Q: The target is a fasciclin domain-containing protein from Halomonas.

Target sequence: MKAKGLLAAGLLFSASAVCTSAAAAEGDTLWQVIQDDERLTTFATAVEASDLDERMSEEGEMTVFAATQEAFDALPEGRLDDWLSDDKTQHRRLVEVVSYHLVDGAWQPGDSNVVTTLQGTEMSVEEQDGDWQVGNATLVERDIQASNGVIHIIDAVLIPE

Starting minibinder: DDNVDLEELRREMREALEILKRIALADPKSREAGRFVFEMQVFYIEFKPEYPKNKEGHRIVRRYLRMIREFHEEALAAQ

Predicted complex (target, then binder):
């Protein structure tokens, strides 16, 4: 009886955590999925600070190449802090960088080798040796579905020229 | 509300849409077309905090931005 009671208590905590994760993933918009994913906390902050979260909540399919925490940690020290500052030039740069991670329409590995980003310039999306390269980044998880698009997770922050 | 001439705003947004249409019809994959659409997104992002209470202005800009994006996407798809 005590052993079963301990397992039941453990299951209740696990079930709560699992339910929260599942609810965040199913039927949610791109923005909801991104802001609820612990791997993407800094990316979500950048999206919100650039006011592009509204765009990720709109109807119409969009593809998001979401950079991990580790990708942001690889940026030059102070770079992200500058982008998040009150300076208008830095804020515009943040909008440009975040927009470079966004593509109108549903893109999946195999569709095309070049995409036009919402930043307005092209980015390469090519397979090399079994891995997909997105600009200078590697695609590490693909095809995370949202109600209004798809998310692909990448291992580097994409910086437009 | 904040002081924005809404009739002038509509005219300017209509002109922006016409410019994008000309650029996109000539070459929808051009850097010029893509950058124009991006600049309109930046305009909307900056318009909201500058005129935070002018909800009609926000609606006008958002509507035209949607039309600009949709035209560009349709022109790209026609390739």
């Amino acid at each position: 009886m005590k052993a079963k009671g301990l397992l039941a208590a453990g299951l209740l905590f696990s079930a709560s955590a699992v339910c929260t994760s599942a609810a965040a993933a199913e039927g949610d918009t791109l923005w909801q999925v991104i802001q609820d994913d612990e791997r993407l906390t800094t990316f979500a902050t950048a999206v919100e600070a650039s006011d592009l979260d509204e765009r990720m909540s709109e109807e119409g399919e969009m593809t998001v190449f979401a950079a991990t925490q580790e990708a942001f940690d690889a940026l030059p020290e102070g770079r992200l802090d500058d982008w998040l500052s009150d300076d208008k030039t830095q804020h515009r740069r943040l909008v440009e960088v975040v927009s470079y991670h966004l593509v109108d329409g549903a893109w999946q590995p195999g569709d095309s080798n070049v995409v036009t980003t919402l930043q307005g310039t092209e980015m390469s999306v090519e397979e090399q040796d079994g891995d997909w390269q997105v600009g200078n980044a590697t695609l590490v998880e693909r095809d995370i579905q949202a109600s209004n698009g798809v998310i692909h997770i990448i291992d580097a922050v994409l910086i437009p020229e | 509300d904040d002081n924005v001439d809404l009739e002038e705003l509509r005219r300017e947004m209509r002109e922006a849409l016409e410019i994008l249409k000309r650029i996109a019809l000539a070459d929808p994959k051009s850097r010029e077309a893509g950058r124009f659409v991006f600049e309109m997104q930046v305009f909307y992002i900056e318009f909201k905090p500058e005129y935070p209470k002018n909800k009609e202005g926000h609606r006008i800009v958002r509507r035209y931005l949607r039309m600009i994006r949709e035209f560009h996407e349709e022109a790209l798809a026609a390739q």

A: All structures and outcomes here are computed predictions rather than measurements, so real binding may differ.

Q: What do the binder mutations K29V, R31K and R69Y do together?

A: Predicted affinity falls sharply, and the variant has no reliable placement. In the starting binder, Arg31 rests against the target's Thr121, Arg69 forms a salt bridge with its Glu58, and Lys29 only grazes its Glu122. Tyrosine cannot keep that bridge, though any of the mutations could be responsible. The start remains the working design.

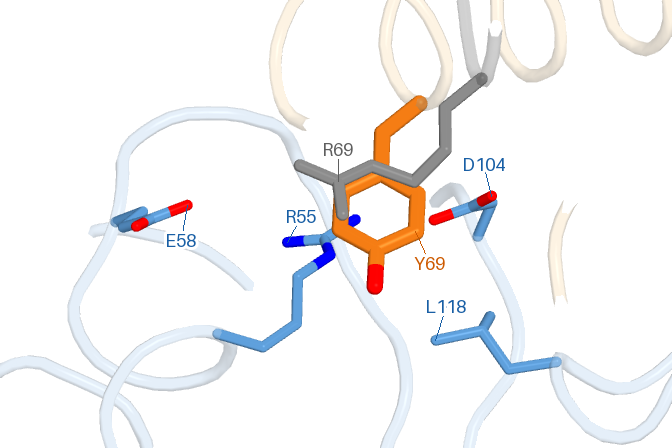
R69Y is shown with the old side chain gray, the new one orange, and target residues Arg55, Glu58, Asp104 and Leu118 blue. Here and below, any dashes link polar atoms that lie close in one sampled model; the description keeps to bonds found in a majority of the models.

Q: What about R35Y, R69A and E73A?

A: They are predicted to weaken binding greatly, leaving the binder's position uncertain. Its Arg35 had paired with the target's Glu96 and hydrogen-bonded to the backbone of target Gln119. Losing both arginines may outweigh any relief from removing binder Glu73, which lay near the like-charged target Asp104.

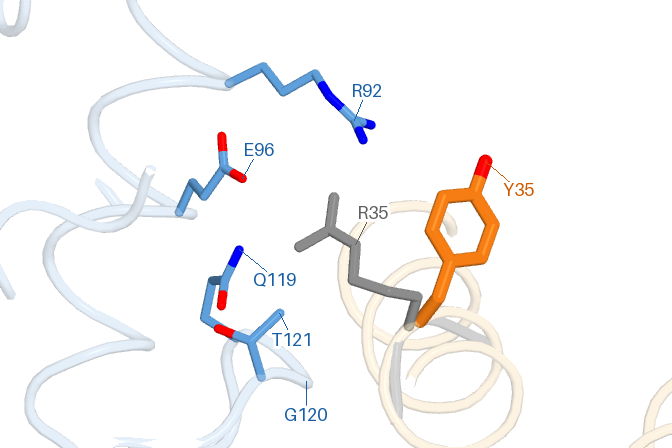
R35Y is overlaid on the earlier pose beside target Arg92, Glu96 and Gln119.

Q: And G34D, F38V and Y44L?

A: The modelled interface deteriorates badly, with no dependable pose. On the binder's second helix, Phe38 had covered target Val95, Glu96, Ser99 and Gln119, while Tyr44 hydrogen-bonded to target Glu54. Valine is smaller, leucine cannot make that bond, and aspartate might crowd target Gly120, but their effects cannot be separated.

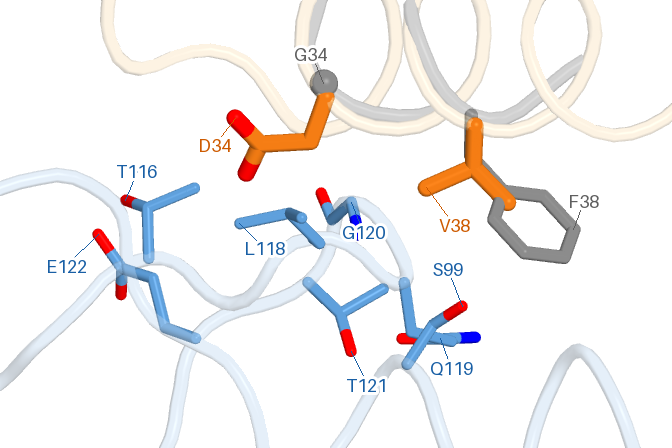
F38V and G34D are overlaid on the earlier pose near target Ser99, Gln119 and Gly120.

Q: How does Q41N fare alone?

A: It is expected to reduce affinity severely, and the binder no longer docks convincingly. Its Gln41, on the second helix, lay against target Leu52 and hydrogen-bonded to target Arg55. Asparagine has the same amide on a shorter chain, so reach probably matters.

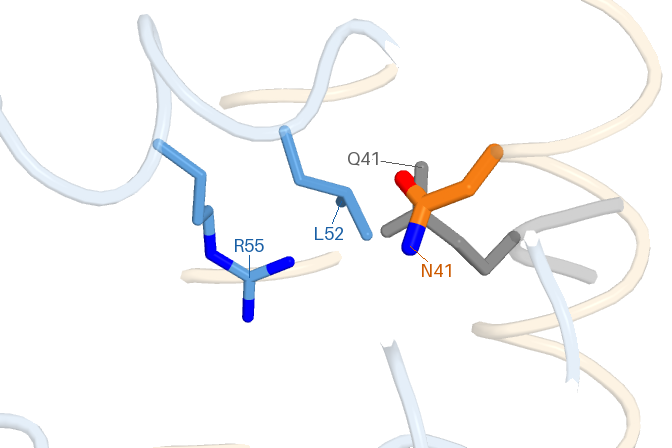
Q41N appears with target Leu52 and Arg55.

Q: What happens with P49R?

A: The modelled interaction gets much stronger. Binder Pro49, near the end of the second helix, had no stable partner, whereas arginine lies against target His91 and hydrogen-bonds to it. That added contact plausibly explains the gain, and removing proline may also suit the helix. The binder shifts, its Glu73 stops packing against target Asp104, and this variant becomes the working design.

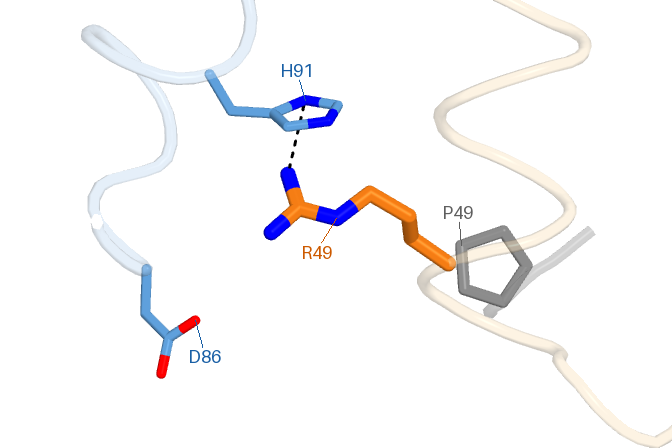
P49R appears with target Asp86 and His91.

Q: What does Y44T do on that background?

A: Predicted affinity falls steeply. Threonine loses the tyrosine's packing and hydrogen bond with target Glu54, presumably because its hydroxyl cannot reach as far. The binder also moves, breaking the salt bridge from its Lys48 to target Asp51.

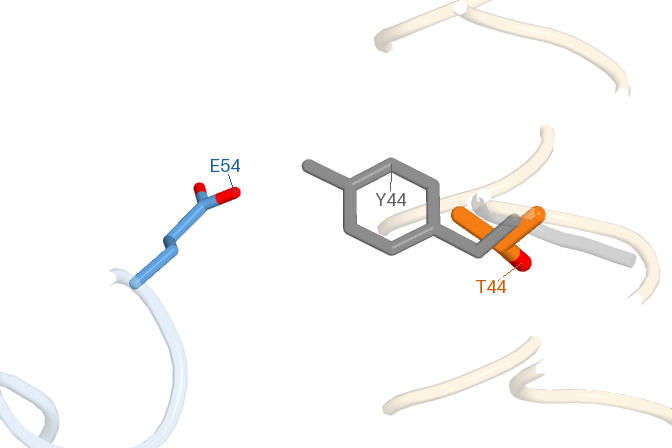
Y44T is shown with target Glu54.

Q: How about E39R, I45V and R62Q?

A: The modelled interaction gets far weaker, and no trustworthy pose remains. The mutations remove the charges that paired binder Glu39 with target Arg92 and binder Arg62 with target Glu54. They also shorten binder Ile45, which nestled against target Asp51, Leu52 and Val95. Both charge mismatch and looser packing could contribute.

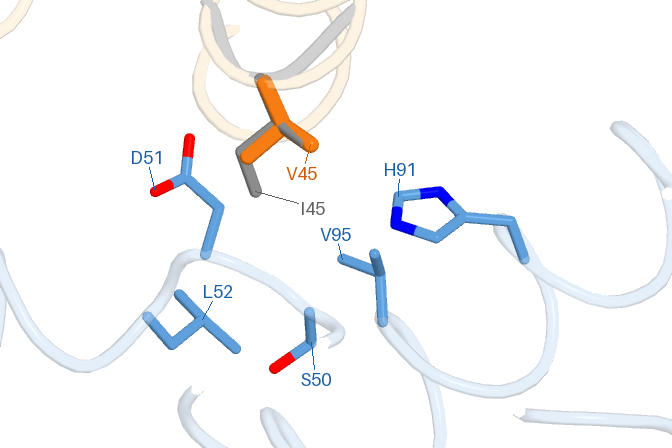
I45V is overlaid on the earlier pose among target Asp51, Leu52 and Val95.

Q: What comes of Y44H?

A: It is predicted to weaken binding, though less than threonine does. The pose changes, and histidine keeps no lasting contact with the target. A polar ring alone seems insufficient to replace tyrosine's long reach to target Glu54.

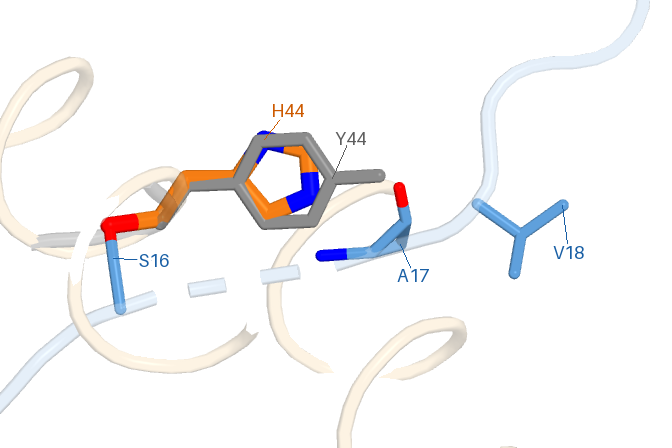
Y44H is shown with target Ser16, Ala17 and Val18, with the old binder overlaid on the new pose.

Q: And K48A, R62Y and R69E together?

A: The modelled interface deteriorates greatly, leaving the placement unresolved. Binder Lys48 had paired with target Asp51 and Glu54, and on the third helix Arg62 and Arg69 paired with target Glu54 and Glu58, respectively. This acidic patch probably needs positive partners, and the new glutamate may repel it.

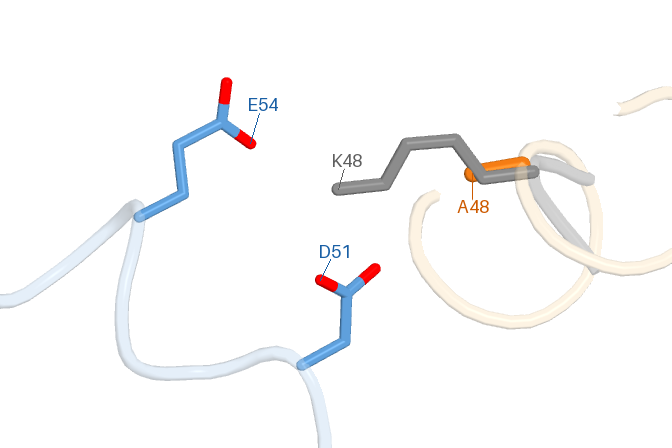
K48A is overlaid on the earlier pose beside target Asp51 and Glu54.

Q: What is the effect of G34P?

A: Predicted affinity rises. Binder Gly34, early in the second helix, only brushed target Gly120, while proline fits against both that residue and target Thr116. Filling this space apparently outweighs losing the bridge from binder Arg35 to target Glu96 as the pose adjusts. G34P joins P49R in the working design.

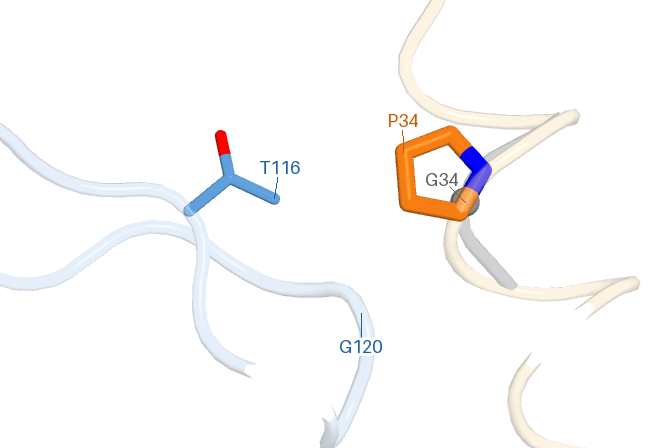
G34P is shown with target Thr116 and Gly120, with the old binder overlaid on the new pose.

Q: What about D5K, E8M and L9Y?

A: They are expected to reduce affinity. These positions, in the binder's opening loop and first helix, have no persistent target contact before or after. Binder Arg62 gains packing against target Glu54, so the contacts do not explain the decline.

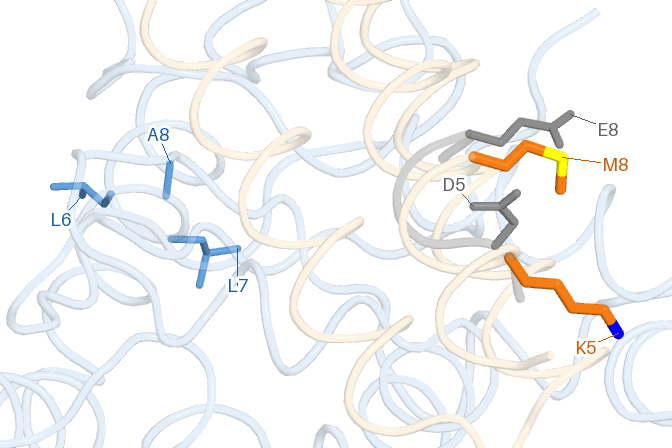
D5K and E8M appear with target Leu6, Leu7 and Ala8.

Q: How does R59E compare?

A: Predicted affinity stays about the same. Neither side chain at this third-helix position engages the target consistently, which may be why reversing the charge is tolerated. The mutation is not kept.

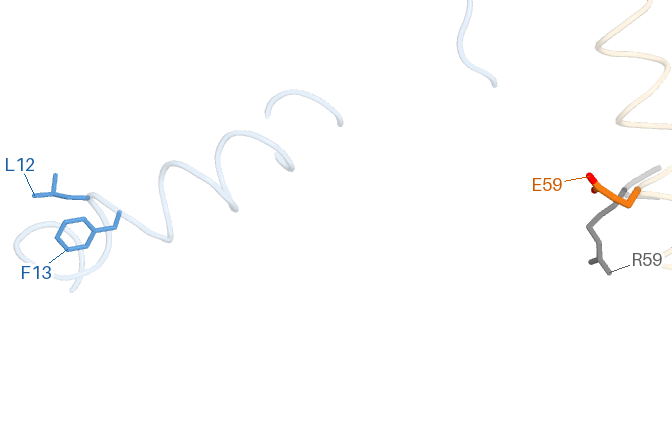
R59E appears with target Leu12 and Phe13.

Q: What do P34H, R62K and E73A do?

A: The modelled interface improves. Binder His34 keeps the packing against target Thr116 and Gly120, and Lys62 bridges to target Glu58 as well as Glu54. Ala73 removes a negative charge near target Asp104. The binder repositions, and its Arg35 regains target Glu96. Better charge matching is a plausible reason, though no single mutation can be credited. All three enter the working design.

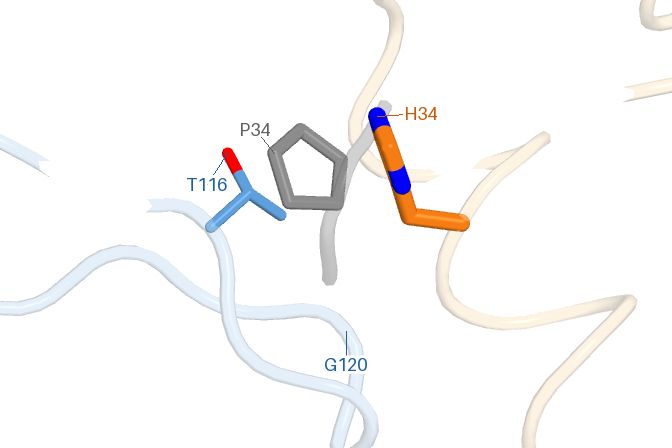
P34H is shown with target Thr116 and Gly120.

Q: And D2N, F38A and Y51R?

A: The modelled interaction gets much weaker. Binder Phe38 had spanned target Val95, Glu96, Ser99, Leu118 and Gln119, of which alanine retains only Gln119. In the altered pose, binder Arg35 loses target Glu96, although binder Glu46 and Arg49 gain bridges to target Arg92 and Asp86, respectively. The missing ring is the likeliest cause, since the other mutations lie in loops without stable target contacts, but it is not tested alone.

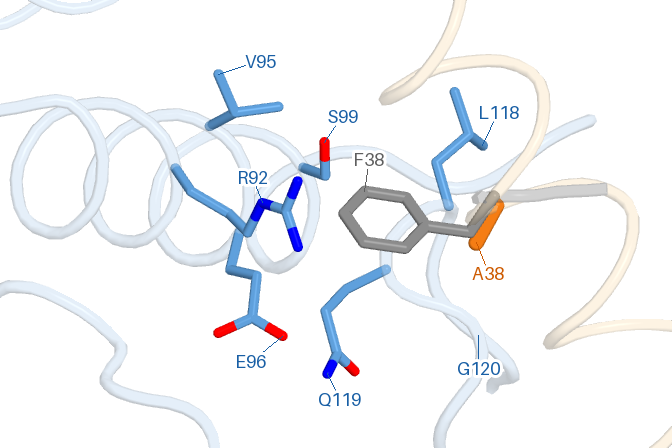
F38A appears with target Val95, Glu96, Ser99, Leu118 and Gln119.

Q: What happens with K48F?

A: Predicted affinity falls. The lysine's salt bridges to target Asp51 and Glu54 disappear, the binder moves, and phenylalanine finds no steady partner. An uncharged ring seems poorly suited to these carboxylates.

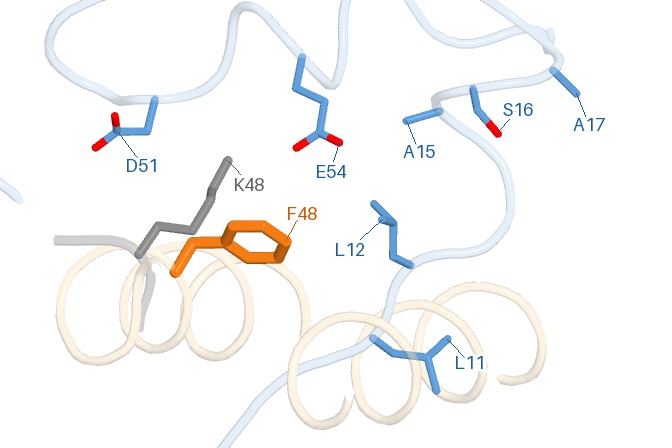
K48F is shown with target residues including Asp51 and Glu54.

Q: How do F38Q, R49H and E50I fare?

A: They are predicted to weaken binding drastically, and the variant cannot be placed with confidence. It gives up both the binder's Phe38 ring and the arginine that reached target His91, and either loss could matter. Binder Glu50 had no regular target contact.

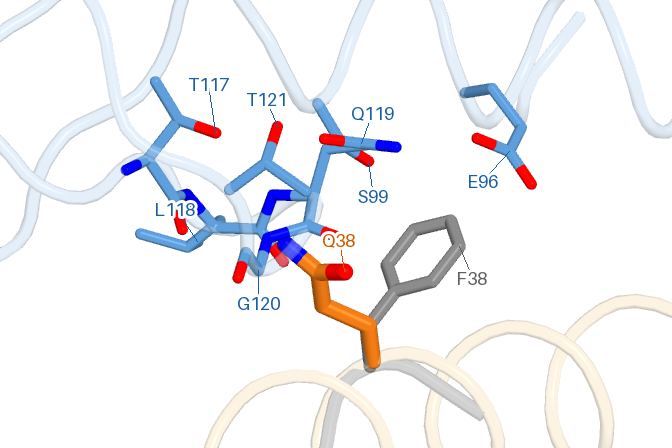
F38Q is overlaid on the earlier pose near target Glu96, Ser99, Leu118 and Gln119.

Q: Which design comes out best overall?

A: The working design carrying G34H, P49R, R62K and E73A relative to the start. Its interface is modelled confidently, and its predicted affinity is far higher.

Final sequence: DDNVDLEELRREMREALEILKRIALADPKSREAHRFVFEMQVFYIEFKREYPKNKEGHRIVKRYLRMIREFHAEALAAQ

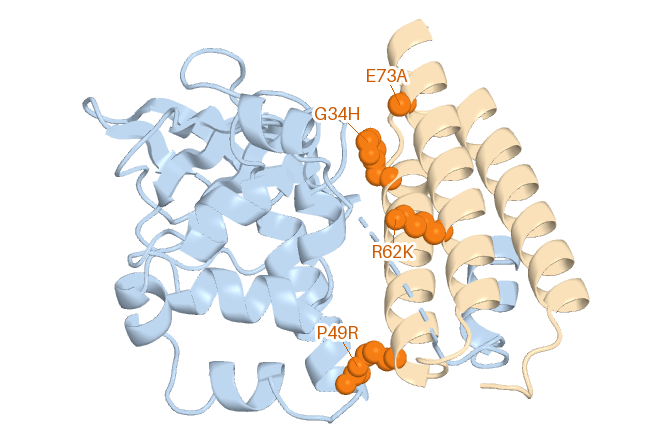
The final complex shows the target in pale blue and the binder in pale orange, with side chains that differ from the start as orange spheres.

Q: What does this target want from a binder?

A: The predictions favor a second helix that carries most of the interface. They prefer Gln41 against target Leu52, Tyr44 reaching target Glu54, and a long hydrogen-bond donor, Arg49, at target His91. Position 34 benefits from a side chain that packs against target Thr116 and Gly120. Bulky, hydrophobic Phe38 and Ile45 appear to suit the surface around target Val95, though that evidence comes from combined mutations.

They also favor matched charges: binder Lys48, Lys62 and Arg69 facing the target's acidic Asp51, Glu54 and Glu58 patch, binder Arg35 at target Glu96, and binder Glu39 at target Arg92. Of these, only Lys48 is tested alone. The predictions argue against shortening the side chains at binder positions 41 and 44, removing the ring at 38, or stripping positive charge from the face that meets the acidic patch.